Changes to an antibody Fv against a Streptomyces DUF4279 protein

The target is a DUF4279 domain-containing protein from Streptomyces: MSTSLVVSGQEVDSASLLAELRLAGSDDFSSAKGVDVCSGPGWATLSVDERHSASADEQAAELVALLTPRRPALDALRKAGRSVKVDVAGVAESGSKLALSPGVLAGLAELGLPVTFTTVRASGEDEEDPLAWLG

The starting Fv, with VH and VL each numbered sequentially: VH: QVQLVQSGAEVKKPGASVKVSCKASGYTFTDYFMHWVRQAPGQGLEWMGYIMTDDGWAKYAQNFQDRVTMTRDTSISTAYMELSRLRSDDTAVYYCARDEDEIVPPFLAYWGQGTTVTVSS VL: DIVMSQSPSSLSASVGDRVTITCKSSQSRYFSHRGKDLFAWYQQKPGKSPKLLIYWADIRASGVPDRFSGSGSGTDFTLTISSLQPEDFATYYCQQSGDELTFGQGTKLEIK

Structure prediction before any mutation:
Amino acid sequence: MSTSLVVSGQEVDSASLLAELRLAGSDDFSSAKGVDVCSGPGWATLSVDERHSASADEQAAELVALLTPRRPALDALRKAGRSVKVDVAGVAESGSKLALSPGVLAGLAELGLPVTFTTVRASGEDEEDPLAWLG
Amino acid sequence: QVQLVQSGAEVKKPGASVKVSCKASGYTFTDYFMHWVRQAPGQGLEWMGYIMTDDGWAKYAQNFQDRVTMTRDTSISTAYMELSRLRSDDTAVYYCARDEDEIVPPFLAYWGQGTTVTVSS
Amino acid sequence: DIVMSQSPSSLSASVGDRVTITCKSSQSRYFSHRGKDLFAWYQQKPGKSPKLLIYWADIRASGVPDRFSGSGSGTDFTLTISSLQPEDFATYYCQQSGDELTFGQGTKLEIK
């Protein structure tokens, strides 16, 4: 289970994300244990995972705390044409629950952050489309 | 069915340019980036860059930054890679490839058939 | 810049053998949002395009036989073929995703 700020668009990478959010070298970021940064082609993420916060609610609360003083930076990312959202990623099991508290939901709304949910495959699982191999 | 069909083989002289096309079908072209990868004879795979097919912005591998241009035409779902100032060591098979996931990291699940470009004096 | 090193560069083996190919990266690319390494294996037969074999280090691509498995984490990754078949003679490439894509130099698997 991991909850992340996802930023996508032109020229997005880990270093530019940290700089634009004013997180590089910041006391808030060096105190934000379990927050990880990653990037790939056209995207960058700021992540909290279950090694540090067991629930999606706790993970999202940590992101909200980190980003609330940085709301102007989030607004600047949107003005520059970047997409920003929060994604909750985890292995879906029957009977599992995902819960977000009213306080976290209010914080996400104040930051203008839509939330998506992504199911992640367990290690060793096969891809679902067996016909893709025949292409 | 996702399909990537590339233009035919090219023979070029040093100093010329080549433009390879890659026509996509079976999916929404603008939802996925298009990558370009080349392979010299008997050699490994070399990533050249990608284009964001929705707005046309491209990022090039450092080794190709000054010589490669990637474009697309969304009306015919086609991506293009142009390599200029060709040298004999640009002789290779050039592939277009699409990532598997529209949001998250590029594992190249779908590949074109390849376009052989031969650069000879 | 990521540097990828595959071992061995080439390998001769017989049908039915268990084969392992390793790949070392100069840099870990763990993606905590997915809890997975940004790492893949590709198979390429002569005259053909590469084919995605394993992604997220250990997920088999659609239609890939279960004799293929990926393992490892951080900077050290292994592709295993548990019982080699005649169609498995090919060149295998590892790949790590960063801001750019980096491929290993390849491992050619030949019939003994």

All structures and binding changes here are computed predictions, not experimental observations.

The first design changes VL arginine 29 to serine, VL aspartate 58 to lysine and VL serine 62 to threonine. All told, it is predicted to bind far more weakly than its parent, the starting Fv. In the parent, VL Arg29 hydrogen bonds to the backbone of target Ser39, VL Asp58 bonds to target Ser123 and the Gly124 backbone, and VL Ser62 only grazes target Glu127. The variant cannot be placed reliably on the target, so losing those bonds is just a plausible explanation. The parent stays.

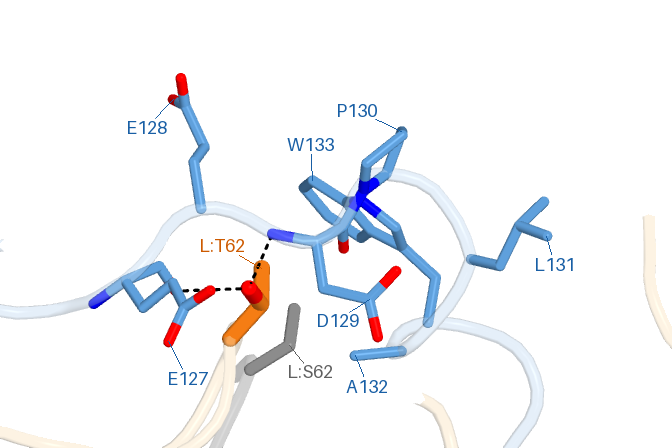
VL serine 62 to threonine near target Glu127 to Trp133, with the old side chain gray, the new one orange and target residues blue. Here and below, any dashes link polar atoms that lie close in one sampled model; some don't hold up in repeat predictions, and the text doesn't count them.

The next design changes VL serine 32 to histidine. Going by the predictions, this appears to boost binding. The serine hydrogen bonds to target Asp36 and, through its backbone, to target Ser2. The histidine lies against target Asp36 and Arg51 and hydrogen bonds to Asp49 and Arg51, while VL Ile59 picks up target Arg121. A ring that can both donate and accept hydrogen bonds probably suits this patch of mixed charge. This design becomes the parent.

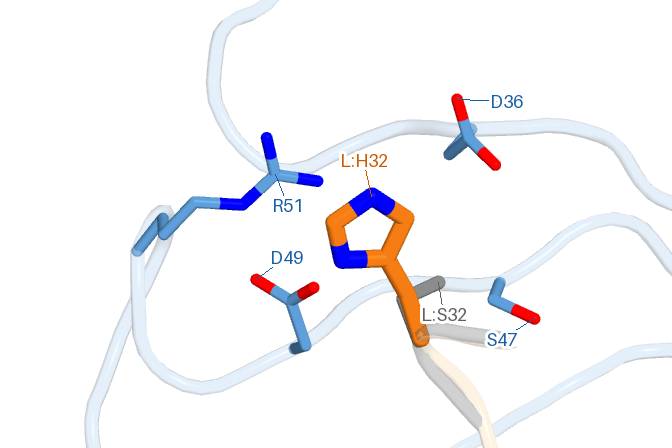
VL serine 32 to histidine, with target Asp36, Ser47, Asp49 and Arg51.

Now take VH tyrosine 32 to asparagine together with VH valine 104 to isoleucine. In the modelled complex, this variant binds more favorably than the parent. Neither residue at VH 32 makes a lasting contact with the target. At VH 104, in CDR-H3, valine reaches only target Trp43, whereas isoleucine, a carbon larger, also reaches Val6 and Thr45. Fuller nonpolar packing is a reasonable guess, although the changes are not tested apart. Both carry forward.

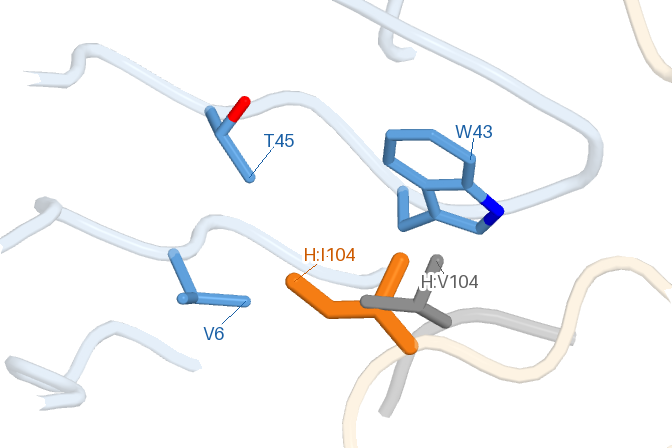
VH valine 104 to isoleucine, with target Val6, Trp43 and Thr45.

Changing VL histidine 32 to glycine, VL histidine 33 to serine and VL aspartate 58 to threonine is likely a large setback for predicted binding. Glycine gives up the hydrogen bonds to target Asp49 and Arg51. VL His33 bonds to target Ser2, Ser4 and Asp87 and also rests against Thr3 and Ala89, but serine keeps only links to Ser2 and Ser4. VL Thr58 holds on to target Ser123 while losing the backbone bond to Gly124. Removing both rings from CDR-L1 presumably costs much of its grip on the target's strands. The parent is kept.

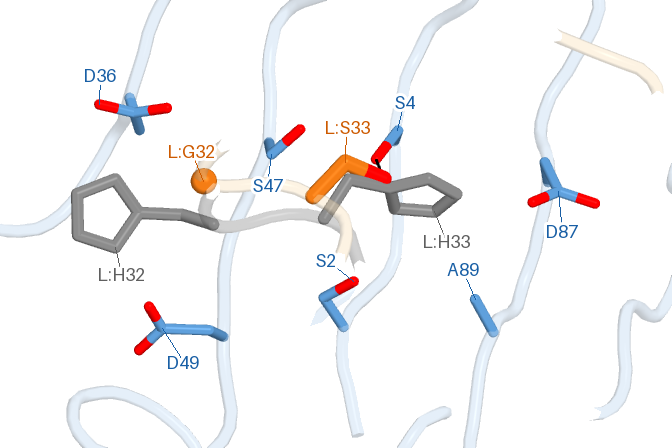
VL histidine 33 to serine and histidine 32 to glycine, with target Ser2, Ser4, Asp36, Asp49 and Asp87.

Next is VH isoleucine 103 to leucine alone. With this change, the modelled interaction is undermined. Isoleucine touches target Lys85, Asp87 and Thr116, while leucine retains only Lys85, and VL His32 also stops packing against target Arg51. The two side chains are the same size, so the different branching seems to fit less well in this parent, which stays in place.

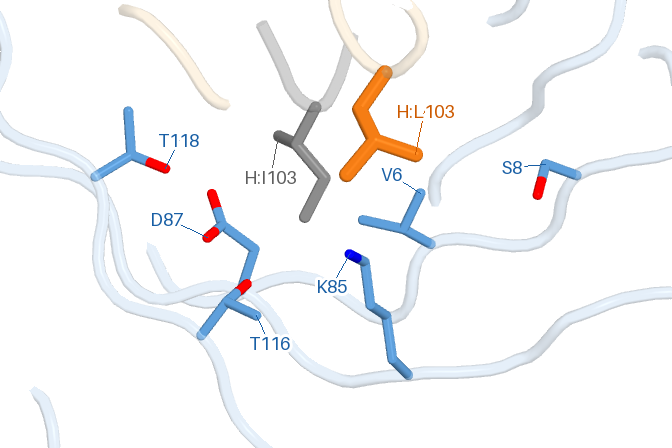
VH isoleucine 103 to leucine, with target Lys85, Asp87 and Thr116.

Another design combines VH aspartate 55 to threonine, VH tryptophan 57 to threonine and VL serine 62 to lysine. Overall, it is expected to bind more weakly than the parent. VH Trp57 covers target Gln10 and Glu11, and VH Asp55 brushes Gln10, but neither threonine engages the target steadily. VL Lys62 keeps the backbone hydrogen bond that serine makes to target Glu127 in this parent. The missing indole surface is the likeliest cause, and none of the changes is kept.

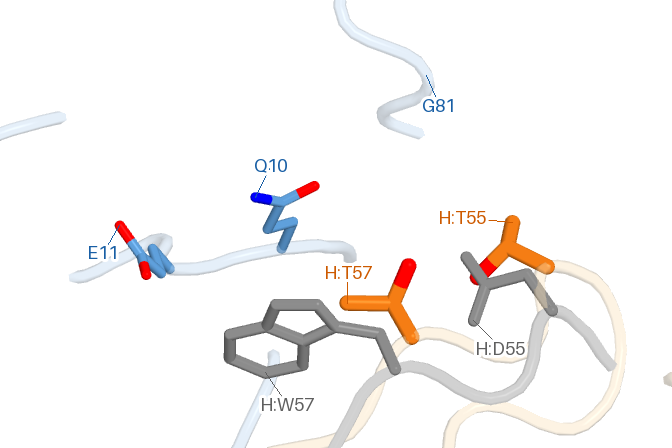
VH tryptophan 57 to threonine and aspartate 55 to threonine, with target Gln10, Glu11 and Gly81.

VH aspartate 55 to serine, on its own, appears neutral in the predictions. The aspartate's glancing contact with target Gln10 disappears at no evident cost. That suggests the acid contributes little, and it adds to the suspicion that the tryptophan mattered in the previous design. The parent is unchanged.

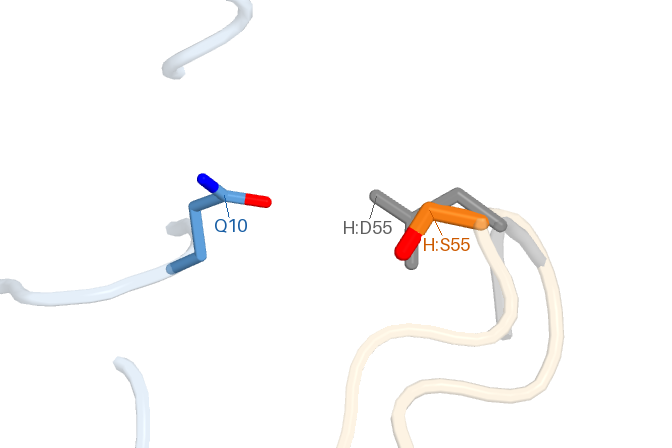
VH aspartate 55 to serine, beside target Gln10.

The next pair is VH tryptophan 57 to methionine and VL histidine 32 to tyrosine. In the computed complex, this variant binds far less favorably than the parent. Methionine keeps target Gln10 but loses Glu11. Tyrosine still lies against target Asp36 and Arg51, yet lacks the histidine's hydrogen bonds to Asp49 and Arg51. A ring alone may not satisfy that charged patch, though the blame cannot be divided between the changes. Both are dropped.

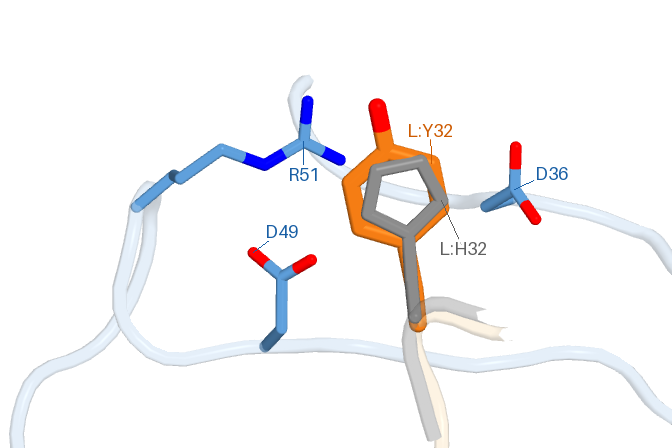
VL histidine 32 to tyrosine, with target Asp36, Asp49 and Arg51.

VL histidine 33 to leucine, as a single change, is likely a major setback for computed binding. The histidine is hydrogen bonded to target Ser2, Ser4 and Asp87, and with leucine no trustworthy arrangement of the complex emerges. Leucine offers similar bulk but no side-chain hydrogen bonding, so the natural inference is that these hydroxyls and the carboxylate need a polar partner. The histidine stays.

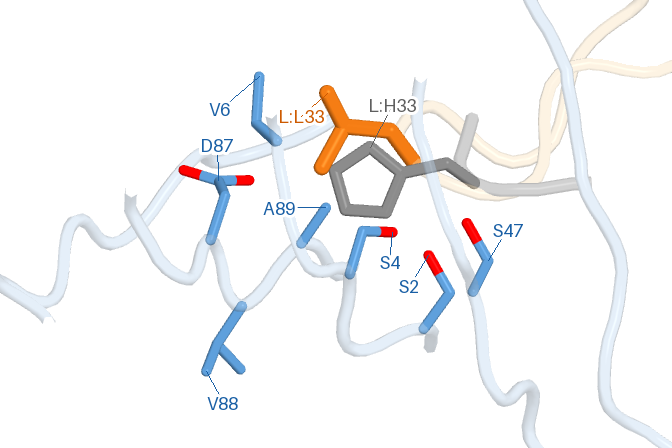
VL histidine 33 to leucine, with target Ser2, Ser4, Asp87 and Ala89.

Then comes VL lysine 36 to tyrosine. Because of this change, the predicted interaction is severely undermined. The lysine hydrogen bonds to target Ser123, while the tyrosine variant yields no dependable binding geometry. A rigid ring may not fit where a slender, positively charged chain approaches this loop, but the known contact hardly explains so large a drop. The parent stands.

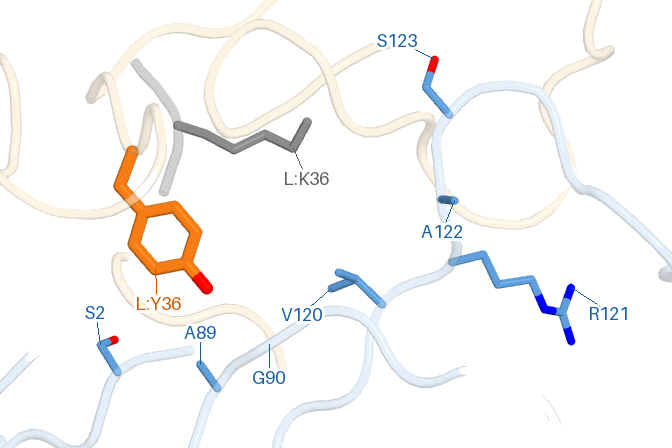
VL lysine 36 to tyrosine, with target Val120, Arg121, Ala122 and Ser123.

The following design changes VH phenylalanine 33 to alanine, VH tryptophan 57 to tyrosine and VL arginine 34 to leucine. Taken together, it is predicted to bind more weakly than the parent. Alanine no longer reaches target Gly42, tyrosine meets target Gln10 but not Glu11, and VH Met52 loses target Gly9 and Gln10. VL Leu34 touches target Val120 as the arginine does. Thinner VH coverage of the target's loops is the probable cost, and the design is set aside.

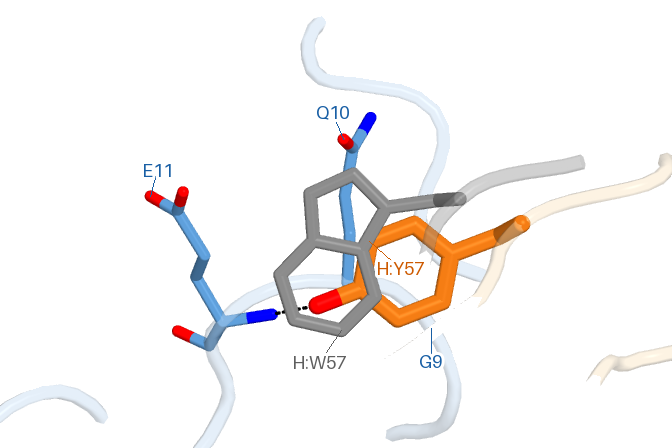
VH tryptophan 57 to tyrosine, with target Gly9, Gln10 and Glu11.

Now consider VH tyrosine 50 to isoleucine, VL tyrosine 55 to lysine and VL isoleucine 59 to methionine. Modelled with the target, this variant binds about as favorably as the parent. VH Ile50 keeps target Pro41 but loses the hydrogen bond to the Gly42 backbone. VL Lys55 gives up target Glu127 and sits near the similarly charged Arg121, which VL Met59 touches as the isoleucine does. New contacts elsewhere, including VH Trp47 with target Pro41 and VH Trp57 with target Gly42, may offset the losses. The parent is retained.

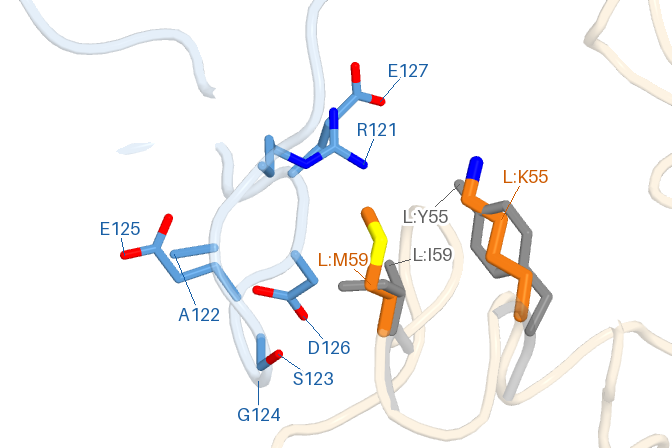
VL isoleucine 59 to methionine and tyrosine 55 to lysine, along target Arg121 to Glu127.

Another design brings together VH isoleucine 103 to leucine, VH proline 105 to lysine and VL arginine 34 to tyrosine. By the calculations, the combination appears to boost binding. VL Tyr34 spreads across target Ala89, Thr118 and Val120, where arginine meets only Val120. VH Leu103 now touches target Val6, Lys85 and Asp87, and VH 105 merely skims target Trp43 with either residue. Nearby, VL His32 gains a hydrogen bond to target Asp36, VL His33 reaches target Val88, and VL Lys36 bonds to the target Arg121 backbone, although VH Ile104 loses target Val6.

Since the leucine alone is unfavorable, its companions probably either outweigh it or help it settle differently. An aromatic ring over small, largely nonpolar side chains is an appealing explanation, but no design isolates it. All three changes enter the parent.

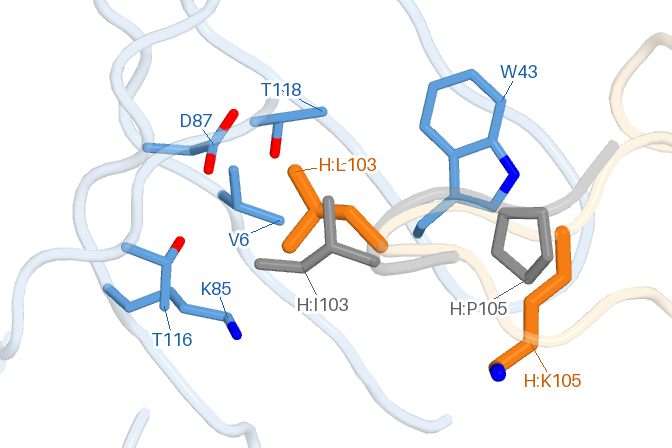
VH isoleucine 103 to leucine and proline 105 to lysine, with target Val6, Trp43, Lys85 and Asp87.

On that parent, VH isoleucine 104 to glycine with VL leucine 38 to valine is likely a large setback for modelled binding. Both original side chains press against target Trp43. Glycine scarcely reaches it, valine makes no lasting contact, and VH Leu103 also loses target Lys85. The pair seems to strip nonpolar cover from the tryptophan, and glycine may loosen CDR-H3 as well. Neither change is kept.

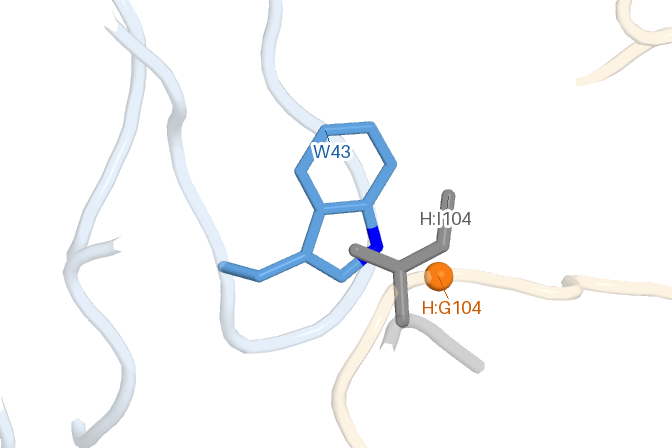
VH isoleucine 104 to glycine, beside target Trp43.

The best design overall carries VH Asn32, Leu103, Ile104 and Lys105 with VL His32 and Tyr34, and is predicted to bind far better than the starting Fv. Its sequence is: VH: QVQLVQSGAEVKKPGASVKVSCKASGYTFTDNFMHWVRQAPGQGLEWMGYIMTDDGWAKYAQNFQDRVTMTRDTSISTAYMELSRLRSDDTAVYYCARDEDELIKPFLAYWGQGTTVTVSS VL: DIVMSQSPSSLSASVGDRVTITCKSSQSRYFHHYGKDLFAWYQQKPGKSPKLLIYWADIRASGVPDRFSGSGSGTDFTLTISSLQPEDFATYYCQQSGDELTFGQGTKLEIK

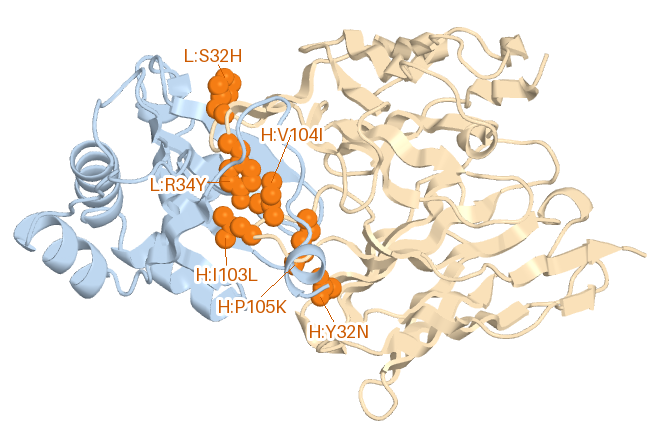
The whole final complex, with the target pale blue, the binder pale orange and side chains that differ from the start as orange spheres.

For this target, the predictions favor a CDR-L1 that combines shape with hydrogen bonding: histidine at VL 33 facing target Ser2, Ser4 and Asp87, histidine at VL 32 facing the charged patch around target Asp36 and Arg51, and lysine at VL 36 by the target's Val120 to Ser123 loop. Single changes support each of these.

With less certainty, because the evidence comes from combined changes, they favor sizeable aliphatic side chains at VH 104 and VL 38 around target Trp43, tryptophan at VH 57 over target Gln10 and Glu11, and tyrosine at VL 34 across target Ala89, Thr118 and Val120. They also lean toward keeping VL Arg29, VL Asp58 and VH Phe33. VH 55 tolerates serine, while the choice at VH 103 depends on the accompanying changes. What the predictions disfavor is removing the histidines' hydrogen bonds, putting tyrosine at VL 36, and shrinking the side chains that cover target Trp43 or span Gln10 and Glu11.